Antibody Fv design against the molybdopterin synthase sulfur carrier subunit

A leucine on a helix, met by several hydrophobic side chains of the starting antibody, marks this site on the molybdopterin synthase sulfur carrier subunit from Bacteroidota. All structures and binding outcomes here are computed predictions, and none comes from an assay.

Target sequence: MKVKVLYFGVTADITGKENEFIADVKDLKALTEILTSLYPGLRNANYRFAVNLKLIDDVNILSLKEDDEVALLPPFAGG

Starting Fv: VH: QVQLVQSGAEVKKPGSSVKVSCKASGGIFRNYIYSWVRQAPGQGLEWMGWIFLLVDKTHYAQKFQGRVTITADESTSTAYMELSSLRSEDTAVYYCARIDDDSAYWGQGTLVTVSS VL: DIQMTQSPSSLSASVGDRVTITCRASQGVYSVLNWYQQKPGKAPKLLIYDATSLQSGVPSRFSGSGSGTDFTLTISSLQPEDFATYYCQQLGKDSYTFGQGTKVEIK

The predicted pose of the binder on its target:
Amino acid sequence: MKVKVLYFGVTADITGKENEFIADVKDLKALTEILTSLYPGLRNANYRFAVNLKLIDDVNILSLKEDDEVALLPPFAGG
Amino acid sequence: QVQLVQSGAEVKKPGSSVKVSCKASGGIFRNYIYSWVRQAPGQGLEWMGWIFLLVDKTHYAQKFQGRVTITADESTSTAYMELSSLRSEDTAVYYCARIDDDSAYWGQGTLVTVSS
Amino acid sequence: DIQMTQSPSSLSASVGDRVTITCRASQGVYSVLNWYQQKPGKAPKLLIYDATSLQSGVPSRFSGSGSGTDFTLTISSLQPEDFATYYCQQLGKDSYTFGQGTKVEIK
């Protein structure tokens, strides 16, 4: 099972990528742990998750399925 | 206890390849990122790349892209680094390392000598 | 790949001196910066992680400071066992670049 992870702004700067596939990930909590292991700079970065264009409020409870798209969105300057 | 044990010293001719092994203990092997770092005589530390078997990913320093291949075998808990097209400048001690958020574990180092 | 520049490349000091070593990154590294001590013939030893956090078992005379691109390792009162080479390493970006090292020698 794999998901596509998309990076924007500060998260693209940290990872050096616009996107990548991550295999063997069952939920957003596990994905967060994998990404912060791969890219330790994410521990200190401010961002939110969106899964299939829907912003996520609670990272700890969302299951992922095959081919989900997970975006790491930096804070919006709207305000 | 975390331990990283590397293969022994090697002498190679220019143009050949070397493959260094690093056997890890202490933890579930695939759950950690393993780096390779080299140090030429009298020189500084130079990061070469890492492997994260859990998600089947590798990343290489730009300097070594195209010459280095990092692999791992979960069944033996062993990481490997292969450096091809060896030159005399590749003479160095090669370390494997597991660098976690708050700790670092290093192998004993493997001397690779490239001589004509 | 990010460039990490240490200053000075070497220094001579006496036991009891305050020693400072700086490390500058070519780009921000989000404070994910380690400091290592290395003695001849041995693997590096982690002293400081995340720029300021002291590794377990490391004497309190070692401290780290800085953020963004500029980081400092300080030894408040140099001891005989502290004569070694020191390296910074950033892990805040996609490669784990080391500085070139700073050799601390006895005066």
């Amino acid at each position: 099972m794999k998901v596509k992870v998309l990076y924007f702004g500060v998260t693209a700067d940290i990872t050096g990528k616009e996107n990548e596939f991550i295999a063997d990930v069952k939920d957003l909590k596990a994905l967060t742990e994998i990404l912060t292991s791969l890219y330790p700079g994410l521990r200190n970065a401010n961002y939110r998750f969106a899964v299939n264009l829907k912003l996520i409020d609670d990272v700890n409870i969302l299951s992922l399925k095959e081919d989900d798209e997970v975006a790491l969105l930096p804070p919006f300057a709207g305000g | 206890q975390v331990q990283l044990v590397q293969s022994g010293a090697e002498v190679k001719k220019p143009g050949s390849s070397v493959k260094v092994s690093c056997k890890a203990s202490g933890g579930i092997f695939r759950n950690y990122i393993y780096s390779w770092v080299r140090q030429a005589p009298g020189q500084g530390l130079e990061w070469m790349g890492w492997i994260f078997l859990l998600v089947d990913k590798t990343h290489y320093a730009q300097k070594f892209q195209g010459r280095v291949t990092i692999t791992a075998d979960e069944s033996t808990s062993t990481a490997y680094m292969e450096l091809s097209s060896l030159r005399s400048e590749d003479t160095a001690v090669y370390y494997c390392a597991r660098i976690d958020d708050d700790s670092a574990y290093w192998g004993q180092g493997t001397l690779v000598t490239v001589s004509s | 790949d990010i460039q990490m520049t240490q200053s000075p490349s070497s220094l001579s000091a006496s036991v009891g001196d305050r020693v400072t070593i700086t490390c500058r990154a070519s780009q921000g590294v989000y404070s994910v910066l380690n400091w290592y001590q290395q003695k001849p013939g041995k693997a590096p030893k982690l002293l400081i992680y995340d720029a300021t956090s002291l590794q377990s078992g490391v004497p309190s005379r070692f401290s780290g400071s800085g953020s963004g691109t500029d980081f400092t390792l300080t030894i408040s009162s140099l001891q005989p066992e502290d004569f070694a080479t020191y390296y910074c390493q950033q892990l805040g970006k996609d490669s784990y670049t080391f500085g070139q090292g700073t050799k601390v020698e006895i005066k």

HC and LC denote the binder's heavy and light chains, each numbered sequentially rather than by an antibody scheme. The leucine is target L38, initially contacted by HC W50, F52 and V55. LC Y30 lies against target V10 and I14, and salt bridges join HC K57 to target E20, LC K93 to target D13, and both HC D101 and LC D50 to target R43. Each variant is built on the working design, the best one so far.

1. Within the binder, LC D94G greatly increases predicted affinity for the target. The CDR-L3 aspartate only grazes target I14 and T15, and the glycine only grazes I14. Elsewhere, HC K57 comes near the like-charged target K17, so the contacts do not explain the gain. Glycine may ease the loop's conformation, or it may help to remove a negative charge from the loop facing target D13. The substitution enters the working design.

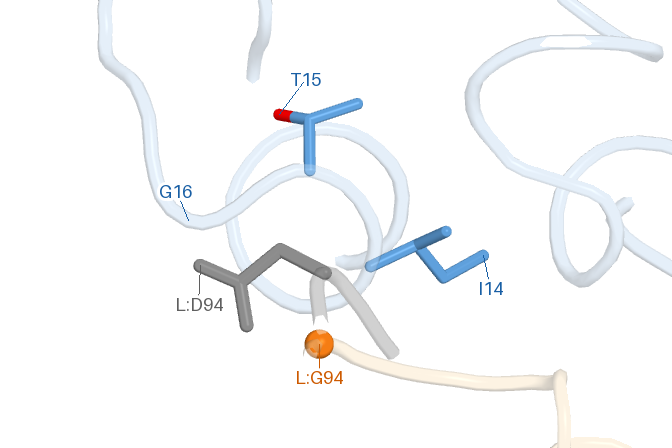
LC D94G beside target I14, T15 and G16, with the old side chain in gray, the new residue in orange and target residues in blue. Only one of the repeated predictions is pictured each time, with dashes for its possible hydrogen bonds; the text counts only contacts that most of the models share.

2. Judged against the working design, HC K57R + LC V32L + LC K93Y confers greatly diminished predicted binding. Beforehand, HC K57 in CDR-H2 pairs with target E20 and touches L38, LC V32 in CDR-L1 rests on target P40, and LC K93 in CDR-L3 pairs with target D13. The variant cannot be placed reliably, so its contacts are unknown. Added bulk or the lost charge at LC 93 could be responsible, and all three substitutions are dropped.

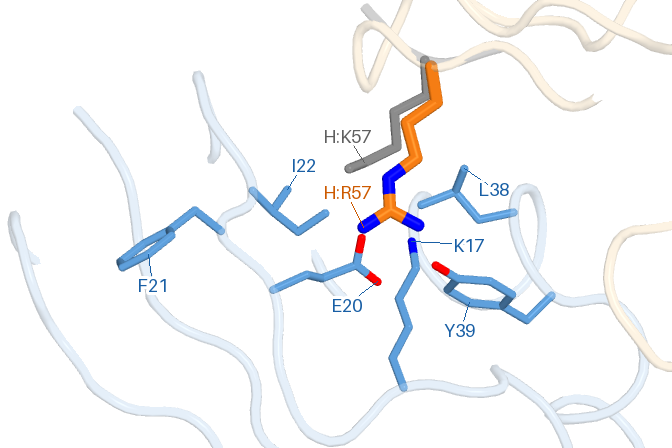
HC K57R laid onto the earlier design's pose, near target K17, E20 and L38.

3. Carrying HC K57P, the binder is predicted to interact with the target far more weakly than the working design does. Proline cannot reproduce the lysine's salt bridge to target E20, and it restricts the backbone of CDR-H2. No dependable pose emerges to show which matters, so the result speaks only to proline in this particular sequence. The lysine stays.

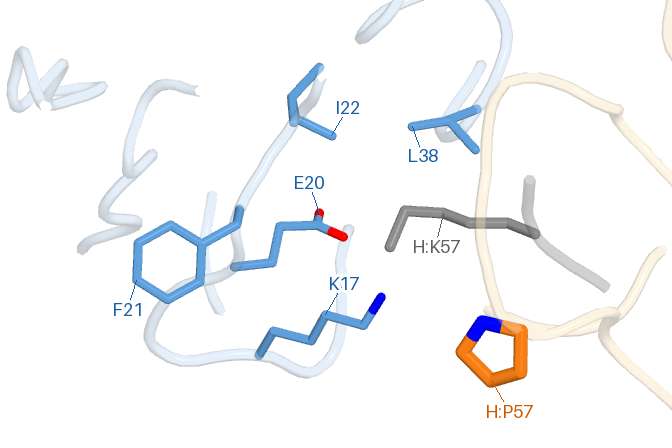
HC K57P superimposed on the earlier pose, with target K17, E20, F21, I22 and L38.

4. The combination HC F52P + HC D101E + LC Y30L sharply decreases computed affinity and is discarded. In the working design, HC F52 in CDR-H2 covers target S37 and L38, and HC D101 in CDR-H3 pairs with target R43. LC Y30 in CDR-L1 contacts target V10 and I14 and hydrogen-bonds to D13 and N44. The variant's binding mode is uncertain. Losing two aromatic rings is plausibly costly, but their effects cannot be separated from that of the longer acid.

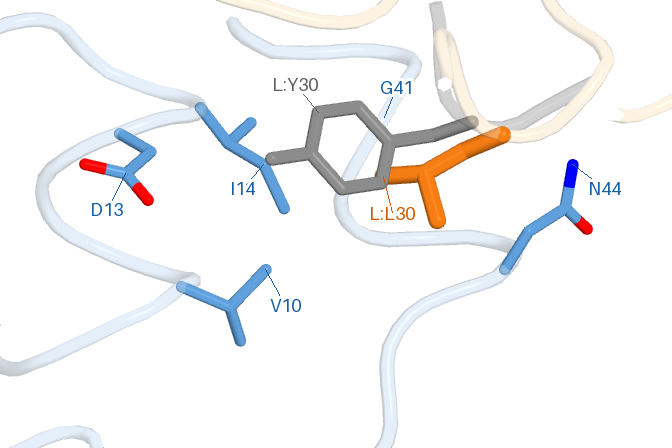
LC Y30L with target V10, D13, I14, G41 and N44.

5. Relative to the working design, HC W50I confers much poorer modelled binding. The CDR-H2 tryptophan lies against target L38, whereas isoleucine makes no lasting target contact. HC V55 also loses L38, and a new hydrogen bond from HC K57 to the target F21 backbone does not compensate. The large indole is probably needed to reach the leucine, and it is retained.

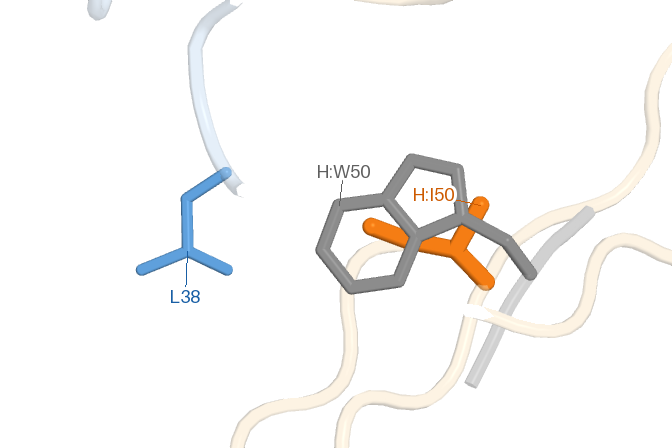
HC W50I with target L38.

6. With HC S103G, the binder forms a far weaker predicted interaction than the working design. Neither residue at this CDR-H3 position holds a steady contact with the target, yet packing is lost between HC D101 and target R43 and between HC L54 and target I34. The effect appears indirect, perhaps because glycine loosens a loop that serine helps to shape. Serine is kept.

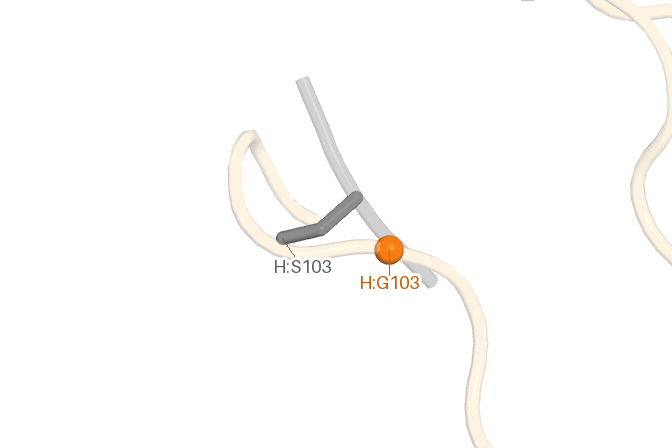
HC S103G, with no target residue close enough to draw.

7. Within the binder, HC Y34F + HC I99L + LC G92M increases predicted affinity. The HC positions, in CDR-H1 and CDR-H3, have no stable target contact before or after. In CDR-L3, glycine only brushes target I14 and G41, while methionine settles against I14, a good match for its flexible nonpolar chain. LC Y30 gains packing with target D13, LC V32 reaches target G41, and HC K57 hydrogen-bonds to the target F21 backbone. In exchange, HC K57 leaves target L38, LC Y30 loses its bond to target N44, and LC K93 stops packing against target D13. This variant alone cannot apportion credit, and all three substitutions are carried forward.

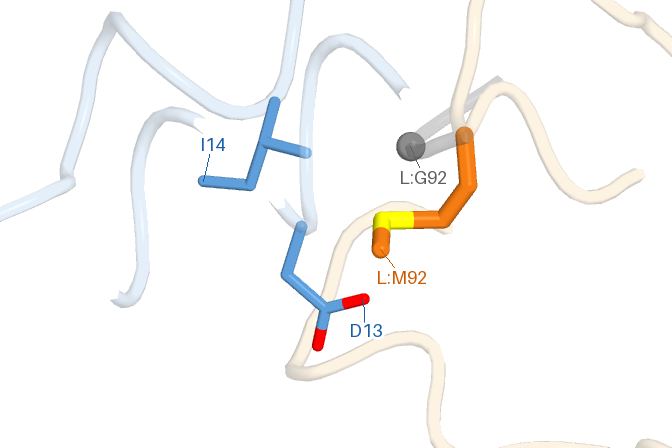
LC G92M beside target D13 and I14, with the old binder laid onto the new pose.

8. Judged against the new working design, HC D101Y + LC Y30Q + LC K93Y confers greatly reduced computed binding and is set aside. It removes the CDR-H3 acid that pairs with target R43, the CDR-L1 ring that covers target V10, D13 and I14, and the CDR-L3 lysine that lies along target T15 and G16. No trustworthy complex is obtained. Any of these losses could contribute, and the tyrosines replace neither charge.

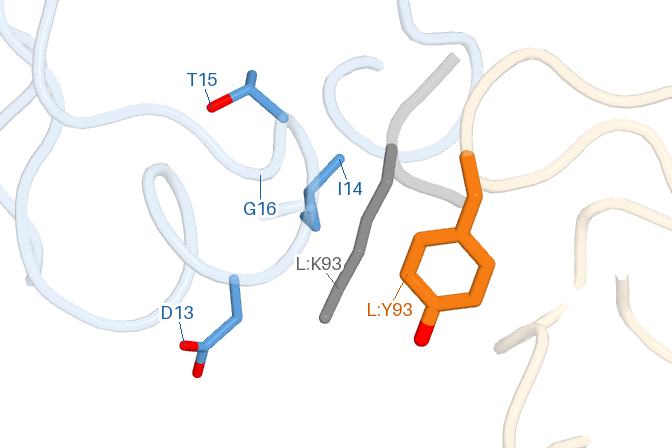
LC K93Y with target D13, I14, T15 and G16.

9. Carrying HC K57Q + LC T52S + LC G94D, the binder is expected to hold the target much more weakly than the working design does. Glutamine gives up the salt bridge to target E20, while LC T52 in CDR-L2 has no regular contact to lose. Aspartate returns to LC 94, where glycine now skims target L38 and Y39. The new pose is unresolved. Variant 1 makes that reversal a reasonable suspect, though it is not isolated here, and nothing is kept.

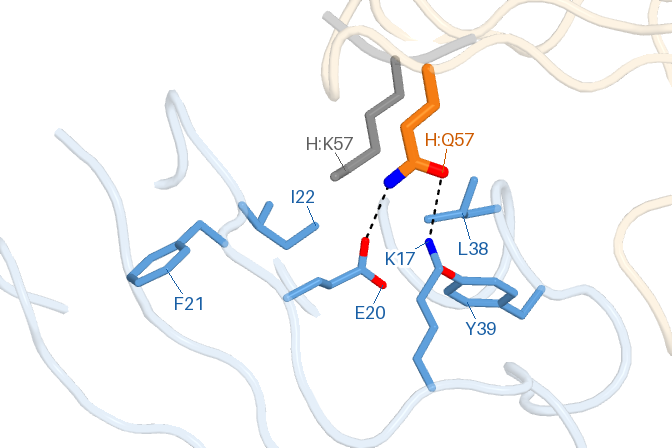
HC K57Q near target K17, E20, F21 and L38.

10. The HC I33Y substitution greatly decreases modelled affinity. The CDR-H1 isoleucine sits against target S37, and with tyrosine there is no reliable pose to inspect. A likely reading is that the long, rigid ring does not fit so close to the helix. Isoleucine remains.

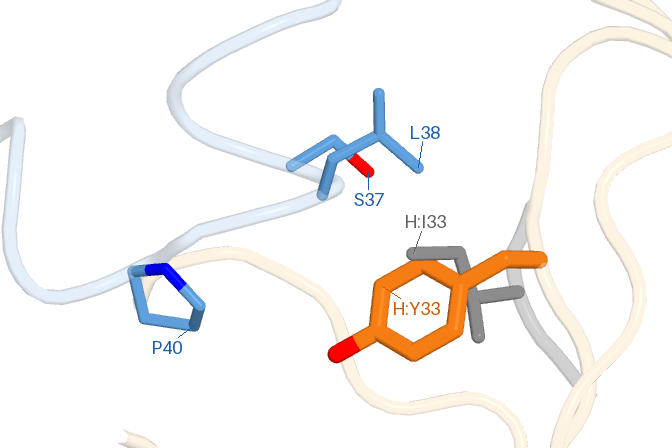
HC I33Y with target S37, L38 and P40.

11. Compared with the working design, LC M92G confers diminished predicted binding. The methionine's packing against target I14 gives way to glancing contact with I14 and G41, and the other contact shifts of variant 7 are reversed. Because HC F34 and L99 are still present, this isolates a contribution from the methionine, probably through covering I14. LC M92 stays.

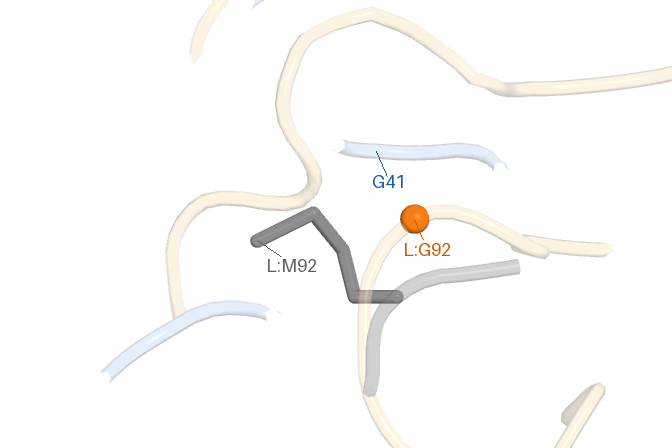
LC M92G near target G41, with the old binder laid onto the new pose.

12. Bearing HC L54Y, the binder forms a weaker computed interaction than the working design. Tyrosine preserves this CDR-H2 position's contact with target I34 and adds a hydrogen bond to the target D24 backbone, but HC K57 loses its bond to target F21. The larger ring may shift the loop at a cost that the new bond does not repay. Leucine is retained.

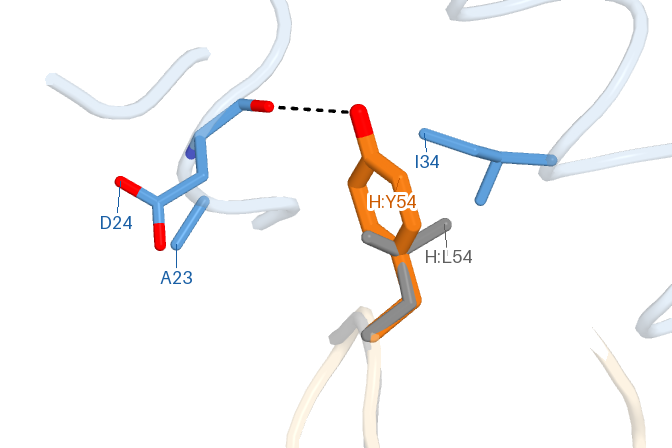
HC L54Y with target A23, D24 and I34.

13. Within the binder, HC N31D + HC K57P + LC Y49G leaves predicted affinity about the same. HC 31 in CDR-H1 and LC 49 in the framework make no steady target contact in either form. Proline gives up the lysine's links to target E20 and F21, but also its proximity to the positive K17. HC L54 gains a backbone-to-backbone hydrogen bond with target A23, LC Y96 bonds to the target L38 backbone, and HC F52 moves from target S37 to I34. Packing of HC V55 with target I34 and of HC D101 with target R43 is lost. Gains and losses seem to balance, and the set is not adopted. The contrast with variant 3 suggests that proline's effect depends on the surrounding sequence.

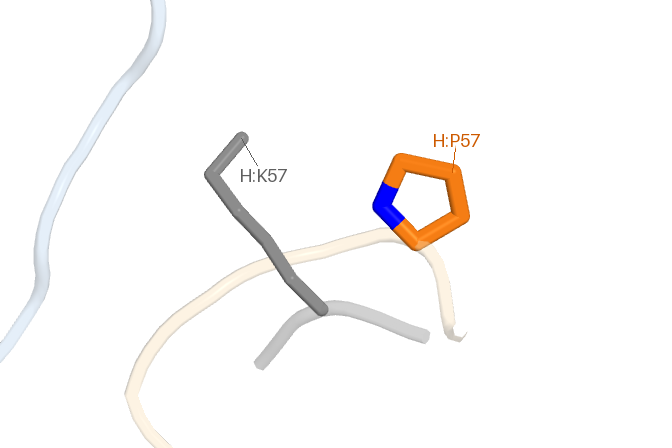
HC K57P with the old binder laid onto the new pose and no target residue near enough to draw.

14. Judged against the working design, LC Y49G alone confers essentially no change in modelled binding. Neither tyrosine nor glycine at this framework position engages the target consistently. HC D101 loses its packing against target R43 but keeps the salt bridge, suggesting that this packing is dispensable. The working design is unchanged.

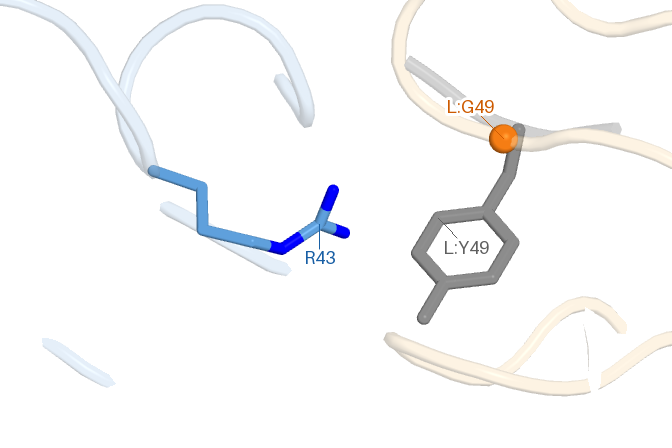
LC Y49G with target R43.

15. Carrying HC K57P + HC D100S + LC Y49G, the binder forms a stronger predicted interaction than the working design, and replaces it. None of the new residues touches the target steadily, and of the old ones only HC K57 does. As in variant 13, its links to target E20 and F21 disappear, HC L54 bonds to the target A23 backbone, HC F52 shifts from target S37 to I34, and HC V55 leaves I34. HC D101 now packs against target P40 instead of R43. Removing the neighbouring acid at HC 100 may let CDR-H3 settle better. However, variant 13 also differs by HC N31D, so HC D100S cannot take sole credit.

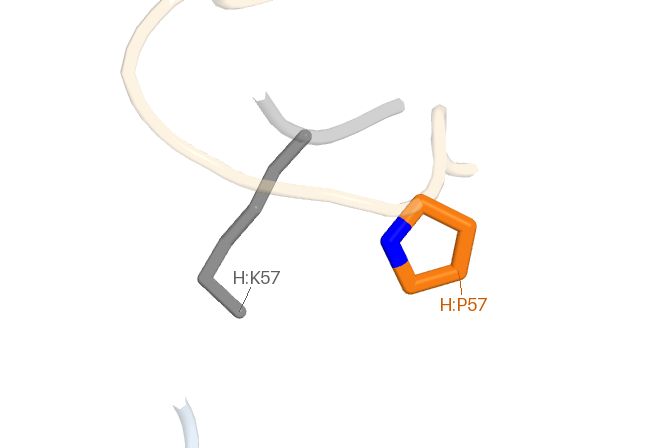
HC K57P, shown by overlaying the old binder on the new pose, with no target residue in drawing range.

Variant 15 is the best design overall, with a confidently modelled interface and far better predicted binding than the start. It carries HC Y34F + K57P + I99L + D100S and LC Y49G + G92M + D94G.

Final Fv: VH: QVQLVQSGAEVKKPGSSVKVSCKASGGIFRNYIFSWVRQAPGQGLEWMGWIFLLVDPTHYAQKFQGRVTITADESTSTAYMELSSLRSEDTAVYYCARLSDDSAYWGQGTLVTVSS VL: DIQMTQSPSSLSASVGDRVTITCRASQGVYSVLNWYQQKPGKAPKLLIGDATSLQSGVPSRFSGSGSGTDFTLTISSLQPEDFATYYCQQLMKGSYTFGQGTKVEIK

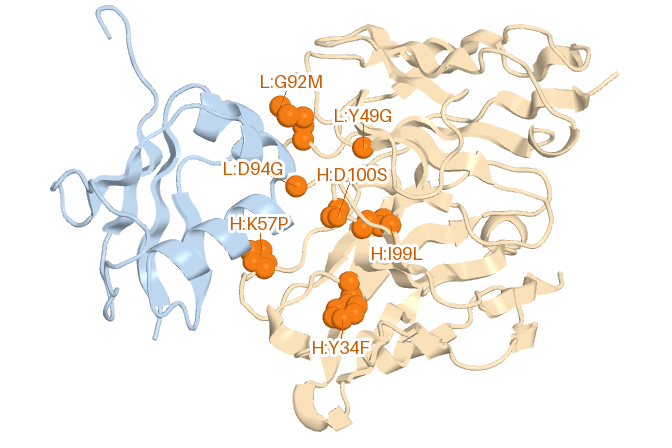
The final complex, with the target in pale blue, the binder in pale orange and side chains that differ from the start as orange spheres.

The predictions favor hydrophobic cover for target I34, S37 and L38, supplied by HC I33, W50, F52 and L54. Size matters at these positions: tryptophan is preferred to isoleucine at HC 50, and the aliphatic residues to tyrosine at HC 33 and 54. Around target I14 they favor methionine at LC 92 and glycine at LC 94, alongside the ring of LC Y30, while LC L91 and V32 cover target P40 and G41.

The favored design also pairs HC D101 with target R43, LC K93 with target D13 and HC R30 with target D24, though none of these is tested alone. The salt bridge to target E20 can be given up in a suitable background, where HC P57 accompanies a backbone bond to target A23. The predictions argue against aspartate at LC 94, glycine at HC 103, and replacing several aromatic or charged contact residues at once.